The starting design is a 68-residue minibinder with three helices, set against the DNA-protecting protein DprA from Clostridia. Every contact and outcome described here reflects a computed view of the interface, not a laboratory result.

Target sequence: MEYKIIKINEKEYPKKLKKIYAPPQELYVLGNSEILNENSIAIVGCRNCSTYGANMAKKFGYELSKKGINIISGLARGIDTYSHIGSLMANGKTIAVLGSGLDKIYPAENKKLCKAIIEKGGAIITEFPIGTKPEKTNFPIRNRIISGLSDGILVIEAKERSGTLITVGYGLEQGKEIFVIPRKYNK

Starting design: MSSLRFAFELVGRLAELSGASREEVRRRLERSMERFERLGDISEDSEDVERAVELMLEVLRRARRRRR

Co-folded model of the target and the binder:
Amino acid sequence: MEYKIIKINEKEYPKKLKKIYAPPQELYVLGNSEILNENSIAIVGCRNCSTYGANMAKKFGYELSKKGINIISGLARGIDTYSHIGSLMANGKTIAVLGSGLDKIYPAENKKLCKAIIEKGGAIITEFPIGTKPEKTNFPIRNRIISGLSDGILVIEAKERSGTLITVGYGLEQGKEIFVIPRKYNK
Amino acid sequence: MSSLRFAFELVGRLAELSGASREEVRRRLERSMERFERLGDISEDSEDVERAVELMLEVLRRARRRRR
């Protein structure tokens, strides 16, 4: 596996990420490290999304990518996955931020998605070294990088899951624009 | 459940996670709600999504100018 390590004091380290509270001291990067400071939107939402949520995530990922905006998400099931797919459908550059080492892609079904992301000029990144297992406590920590790399955060179909809220909380702390997709169905 | 309603119900939690006051979090969410109202009922139609994206890009452009 051929990857880069980018330390916080190096020129290549993303400027937006350096400014957050408790920035990662180094990043492990597969793929295109040169896009990490480009204009970007994080798309986040629930893992167990509706057909509506999936379609909206794909469409926003697609349309934002057509406008030259990189899509950042966490490679999780649901909204994350569909957001990456939408970007790829537009031949966009998308960035997946992991809660594990680069050698421990989670969920396993998204290994092919990671390959596609890299092939289209995107990147897979993490603060966790090779060998780090995808422990549940890593994912909330990872979320600060999702928001930290982005210029704004688009929330599609948030549920009572704390993961999406944690990313929004980091975004608020970091002064990021927050966009919430309206829905008619209030139940 | 609605993403927007869910966010408002959790102002206290978001304040804790962000380190901001409850009032600041509420104000930020109200601004997002105003954007939500301008977007209207966004259908899966490509034209609705394109309008939403254009609005988002304008918001981000304004934010960049304020930071210069």

The binder's first helix lies along the target helix that carries Leu165, Val168 and Leu172. Its second helix meets a target strand, hydrogen bonding to the backbone of Ile178. Its third covers a hydrophobic patch formed by the target's Ile41, Phe60, Leu64, Leu154 and Phe179. Each mutant is made from the running best, which at first is this design.

Introduce phenylalanine 6 to isoleucine and what you get is no real shift in predicted binding. The binder's Phe6 rests on target Ala158, whereas isoleucine only grazes Ala158 and Leu165, which suggests that the ring's contact contributes little in this design. The mutation is not kept.

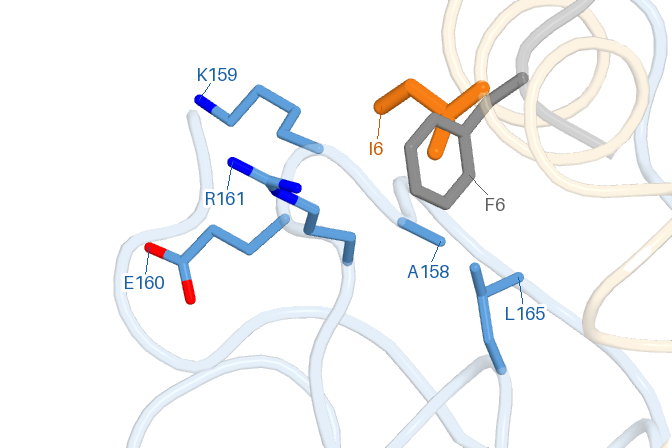
Phenylalanine 6 to isoleucine, with the old side chain in gray, the new one in orange and target residues, including Ala158 and Leu165, in blue. Dashes in these pictures mark polar contacts in a single prediction; the discussion ignores those that don't recur across predictions.

Methionine 1 to lysine is expected to leave affinity for the target essentially intact. The methionine only brushes target Tyr185 and the lysine finds no lasting partner, so little is lost or gained. The starting design remains the running best.

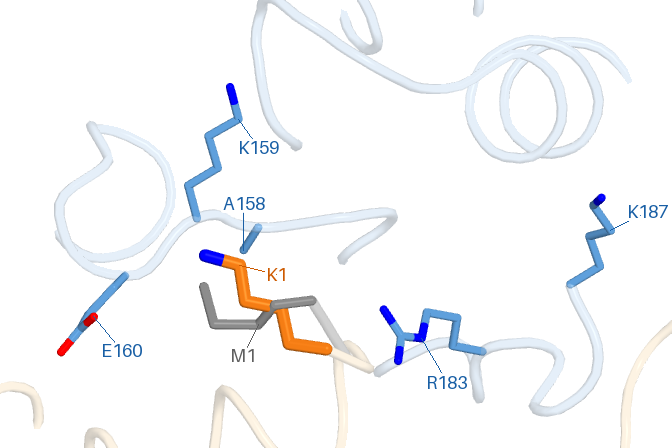
Methionine 1 to lysine, near target Ala158, Lys159 and Glu160.

When introduced together, methionine 1 to glutamine and methionine 56 to tryptophan are predicted to impair binding. The binder's Met56 reaches target Ile41, Phe60, Leu64, Leu154 and Phe179; tryptophan gives up Ile41 and Leu64 and picks up Ile181. The glutamine, like the lysine before it, has no stable contact. A rigid indole fitting the patch poorly is therefore the likelier cause, though it is not tested alone. Both mutations are dropped.

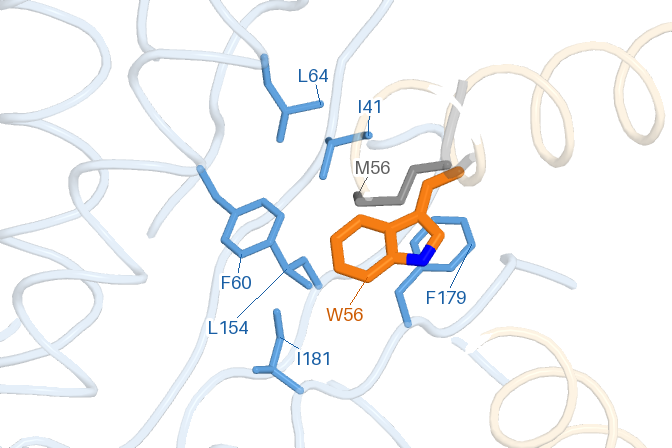
Methionine 56 to tryptophan, among target Ile41, Phe60, Leu64, Leu154, Phe179 and Ile181.

If leucine 10 to asparagine is applied to the binder, modelled binding goes up. Both side chains lie against target Leu165, so the local contact does not explain the gain. It may come from the start of the chain, where binder Met1 gains a backbone hydrogen bond with target Ala158, and binder Ser3 now touches target Val155 and bonds to its backbone. This mutant becomes the running best.

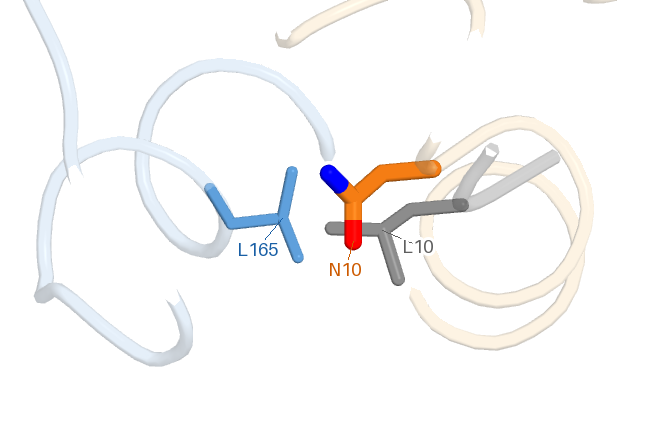
Leucine 10 to asparagine, beside target Leu165.

Introduce leucine 29 to phenylalanine with leucine 60 to glutamate and the result is a decline in predicted binding. In the second helix, phenylalanine firms up a faint contact with target Ile178 and Val180. In the third, glutamate keeps the leucine's target neighbors, Ile41, Asp151, Glu177 and Phe179, while binder Met56 loses target Ile41. A carboxylate among acidic and hydrophobic groups is the more plausible culprit. Neither mutation is retained.

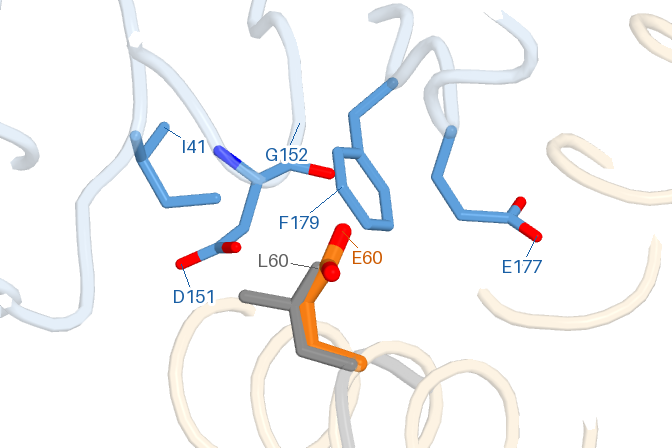
Leucine 60 to glutamate, with target Ile41, Asp151, Glu177 and Phe179.

Methionine 56 to isoleucine in the binder is expected to leave affinity about where it is. The shorter, branched side chain loses target Leu64 but holds Ile41, Phe60, Leu154 and Phe179. The patch thus seems to accept either of these medium-sized hydrophobic residues. The running best keeps its methionine.

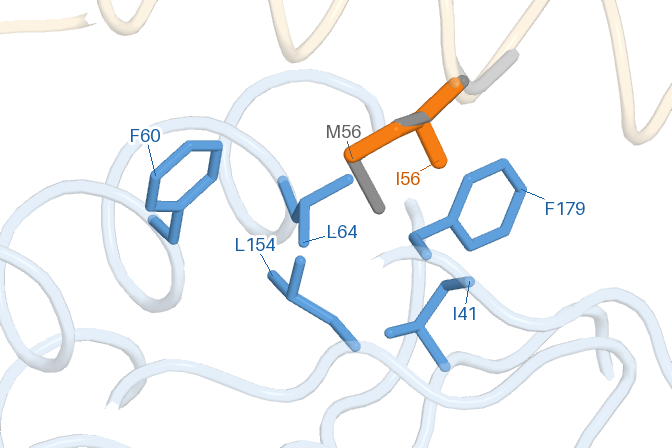
Methionine 56 to isoleucine, among target Ile41, Phe60, Leu64, Leu154 and Phe179.

When introduced into the third helix, valine 49 to methionine and valine 53 to tyrosine severely impair predicted binding. Methionine trades target Glu63 for target Met56. Tyrosine leaves target Leu64, reaching Lys59 and Lys67 and hydrogen bonding to the Lys59 backbone. Binder Glu50 gains a salt bridge with target Lys67, but binder Glu44 loses its packing against target Asn55 and Met56. The added bulk may disturb helices that sit closely over the small valines. The pair is discarded.

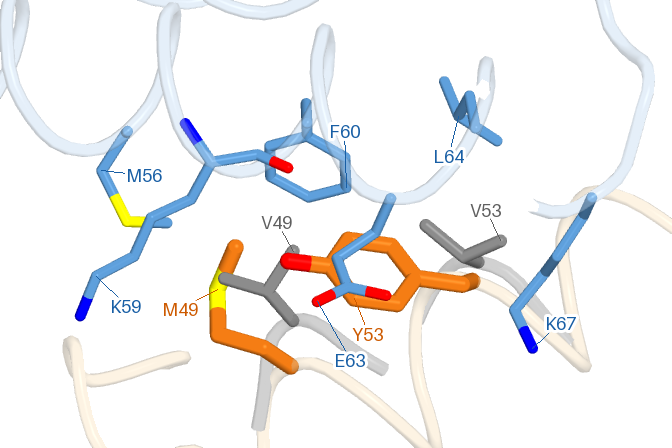
Valine 53 to tyrosine and valine 49 to methionine, facing target Met56, Lys59, Phe60, Glu63, Leu64 and Lys67.

If alanine 7 to leucine and alanine 20 to leucine are applied, computed binding rises. The binder's Ala7 hardly reaches target Val180, and its Ala20, in the loop after the first helix, has no steady partner. The leucines settle on target Val180 and Leu172 respectively, plausibly covering hydrophobic surface that the alanines leave open. Binder Ser3 also moves its hydrogen bonding from target Val155 to the backbone of Ile156 and Ala158. The credit cannot be divided, and both leucines join Asn10 in the running best.

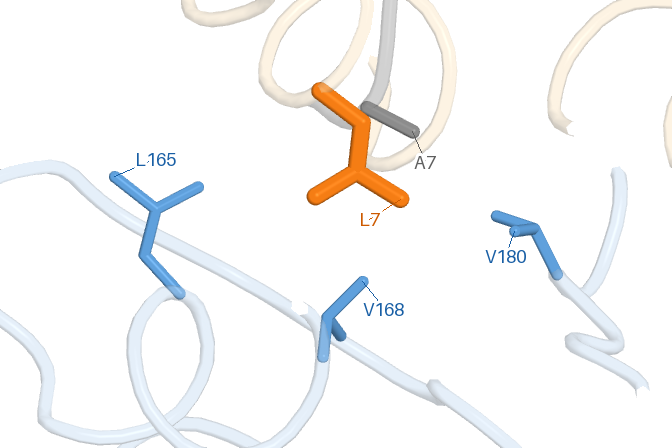
Alanine 7 to leucine, with target Leu165, Val168 and Val180.

Introduce serine 2 to glutamate and valine 25 to glutamate and you get a steep decline in predicted binding. The serine's hydrogen bond to target Tyr185 gives way to a glancing contact with Lys159. In the second helix, valine sits against target Leu172, which glutamate scarcely touches, as might be expected of a charge facing a hydrocarbon side chain. Binder Ser32 also loses a hydrogen bond to the backbone of target Val180. Either mutation could be responsible, and neither is kept.

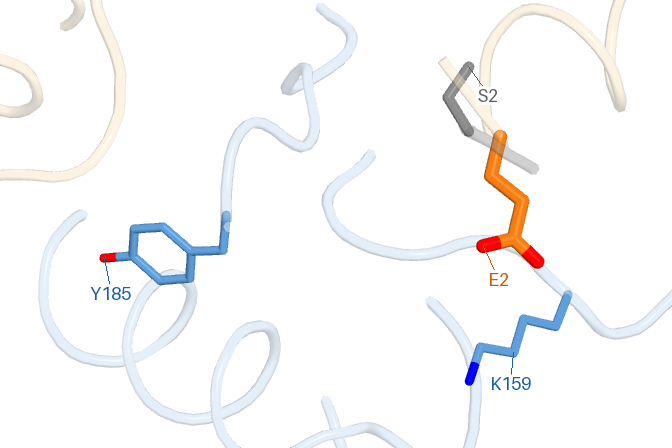
Serine 2 to glutamate, with target Lys159 and Tyr185.

Valine 25 to tyrosine with serine 46 to lysine is expected to lower affinity sharply. Tyrosine keeps the valine's contact with target Leu172, but binder Leu14 loses its own, which hints at crowding. In the third helix, lysine turns a faint contact with target Glu63 into a salt bridge, yet also comes near the positive charge of target Lys66. Crowding, repulsion or both may outweigh the new bridge. The running best stands.

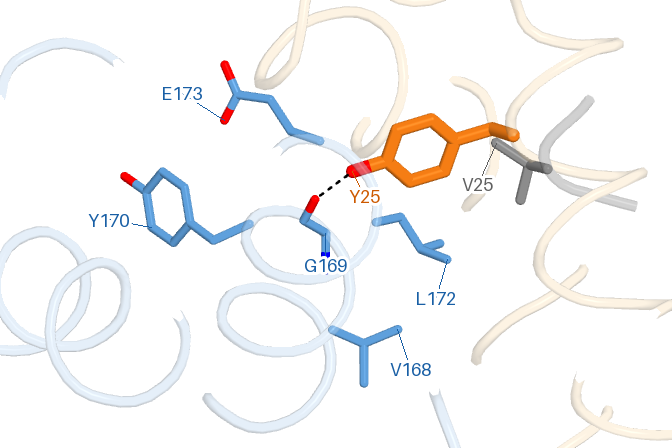
Valine 25 to tyrosine, near target Val168, Leu172 and Glu173.

When introduced into this binder, leucine 14 to phenylalanine and arginine 68 to lysine weaken modelled binding. The last residue stays clear of the target in either form, and phenylalanine meets target Leu165, Val168 and Leu172 just as leucine does. However, binder Leu17 loses target Ile166, and binder Arg13 approaches the like charge of target Arg161. The larger ring may be nudging the first helix out of place. Both mutations are set aside.

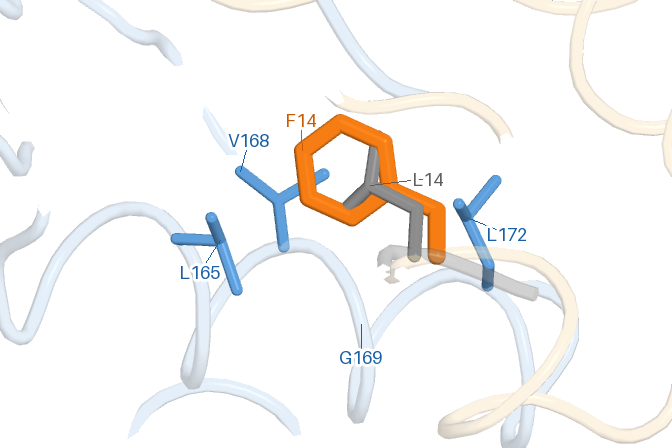
Leucine 14 to phenylalanine, against target Leu165, Val168, Gly169 and Leu172.

If asparagine 10 to isoleucine and leucine 57 to glycine are applied, binding is predicted to go down. Isoleucine touches target Leu165 as asparagine does, while glycine forfeits the leucine's contacts with target Lys67 and Ile69 and may also loosen the third helix. The glycine need not be solely to blame, since asparagine has already outperformed one hydrophobic residue at position 10. The running best keeps Asn10 and Leu57.

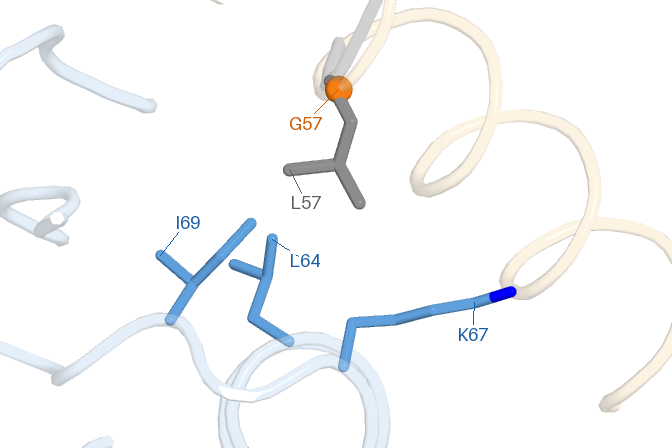
Leucine 57 to glycine, with target Leu64, Lys67 and Ile69.

Introduce leucine 17 to isoleucine and arginine 35 to methionine and there is little shift in predicted binding. Isoleucine retains target Ile166 and Gly169 and adds Tyr170. In the second helix, methionine exchanges the arginine's salt bridge with target Glu177 for a nonpolar contact with Phe179. That may be an even trade, or the mutations may offset each other. Neither is carried forward.

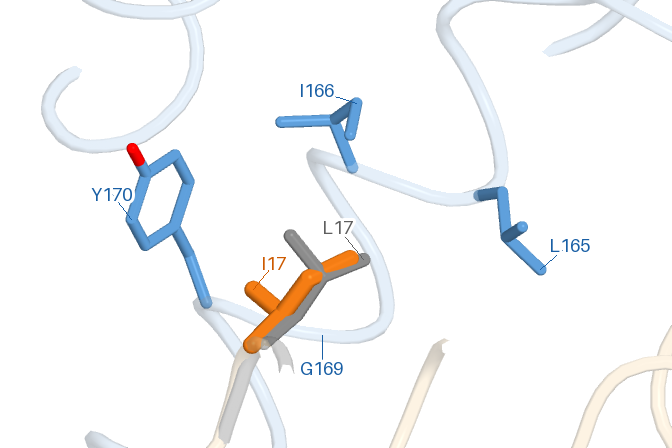
Leucine 17 to isoleucine, with target Leu165, Ile166, Gly169 and Tyr170.

Valine 49 to isoleucine with arginine 64 to lysine is expected to leave affinity much the same. Isoleucine shares the valine's target partners, Met56, Lys59, Phe60 and Glu63. Farther along the third helix, arginine only skims target Asn39 and Asp151, whereas lysine hydrogen bonds to Asn39. Binder Ile42 meanwhile loses its backbone hydrogen bond to target Tyr52, perhaps cancelling that gain. The running best is unchanged.

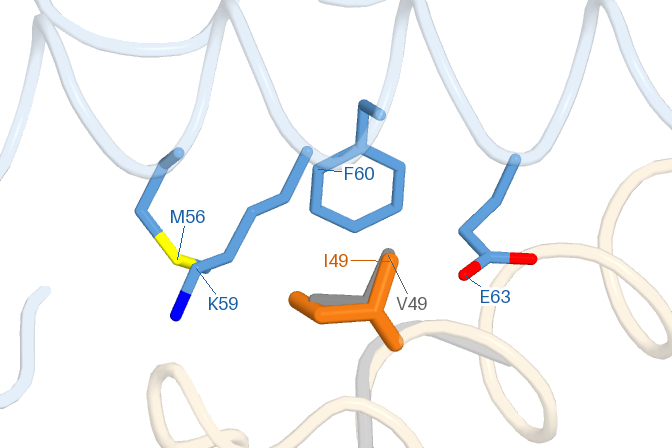
Valine 49 to isoleucine, facing target Met56, Lys59, Phe60 and Glu63.

When introduced together, leucine 4 to methionine and arginine 35 to tyrosine are predicted to improve binding. In the first helix, methionine rests on target Val180 as leucine does. Tyrosine replaces the salt bridge to target Glu177 with a hydrogen bond and also lies against Phe179, combining a polar contact like the arginine's with a nonpolar one like that of the earlier Met35. Binder Leu7 gains target Val168 as well. The tyrosine's double role is a reasonable explanation, but the mutations are not separated. Both enter the running best.

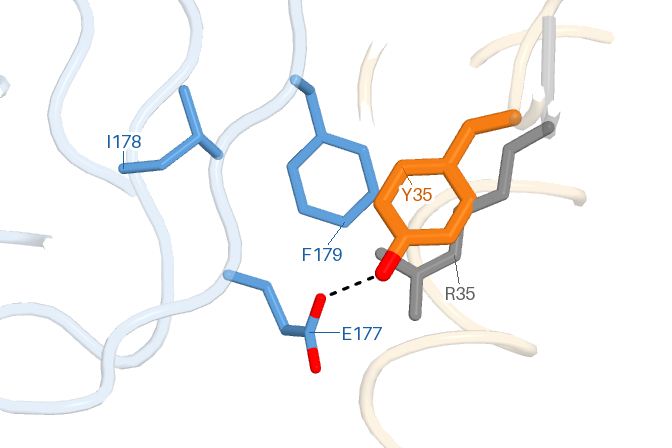
Arginine 35 to tyrosine, beside target Glu177, Ile178 and Phe179.

If valine 49 to isoleucine is applied alone, computed binding stays about flat. The side chain again meets target Met56, Lys59, Phe60 and Glu63 in either form, so the extra carbon appears to fit without reaching anything new. Valine stays.

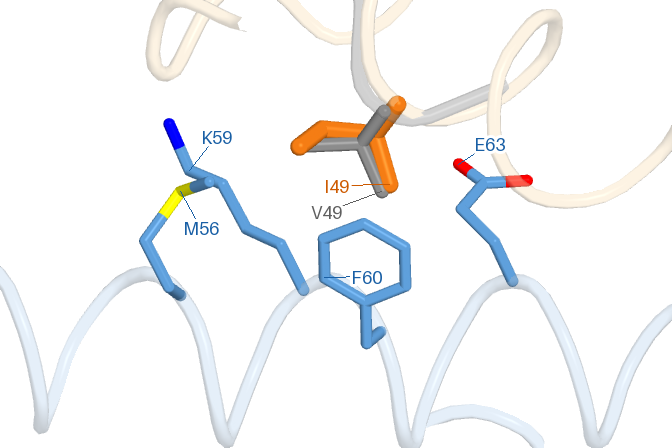
Valine 49 to isoleucine, with target Met56, Lys59, Phe60 and Glu63 around it.

Introduce leucine 14 to tyrosine and tyrosine 35 to phenylalanine and what you get is a large drop in predicted binding. Without the hydroxyl, binder residue 35 keeps target Phe179 but loses its hydrogen bond to Glu177. The binder's Tyr14 adds target Gly169 to the leucine's contacts, while binder Val25 loses target Leu172 and binder Arg28 moves its hydrogen bond from the backbone of target Lys176 to that of Leu172. Both crowding at position 14 and the missing hydroxyl could contribute. Neither mutation is kept.

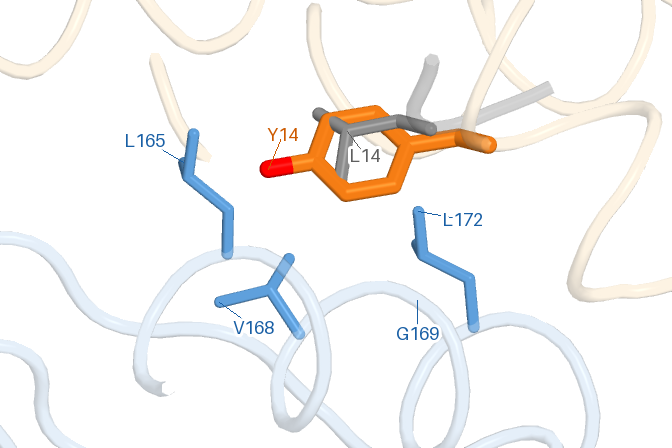
Leucine 14 to tyrosine, against target Leu165, Val168, Gly169 and Leu172.

The best design overall carries leucine 4 to methionine, alanine 7 to leucine, leucine 10 to asparagine, alanine 20 to leucine and arginine 35 to tyrosine. It is predicted to bind far better than the starting design, and its interface is modelled with confidence.

Final design: MSSMRFLFENVGRLAELSGLSREEVRRRLERSMEYFERLGDISEDSEDVERAVELMLEVLRRARRRRR

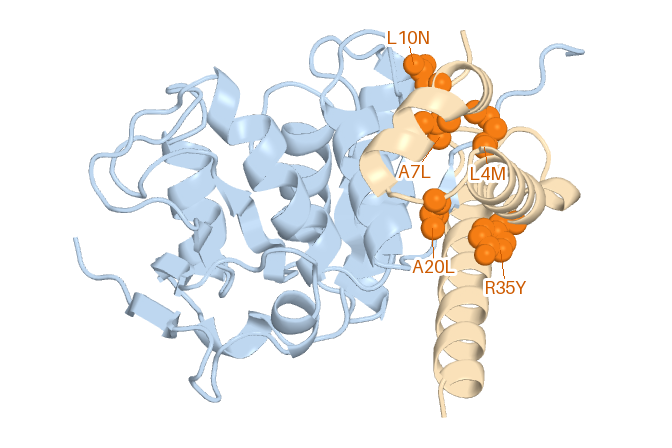
The whole final complex, with the target in pale blue, the binder in pale orange and the side chains that differ from the start as orange spheres.

The predictions favor a binder that covers both hydrophobic regions of this site with aliphatic side chains of modest size. Over the patch around target Phe60 and Phe179, that means the binder's Val49, Val53, Met56, Leu57 and Leu60, with isoleucine tolerated at 49 or 56. Along target Leu165, Val168 and Leu172 and nearby Val180, it means the binder's Met4, Leu7, Leu14, Leu17, Leu20 and Val25. Binder position 10 is an exception, where asparagine is preferred to leucine in the only gain traced to a single mutation.

The favored design also hydrogen bonds to the target's backbone through its own Ser3, Arg28, Ser32 and Arg67, and its Tyr35 offers a hydroxyl to target Glu177 and a ring to target Phe179. The cautions are less certain, because each comes from a double mutant. On that evidence, the predictions favor avoiding aromatic bulk at binder positions 14, 25, 53 and 56, negative charge at 25 and 60, and glycine at 57, and preserving the hydroxyls at 2 and 35.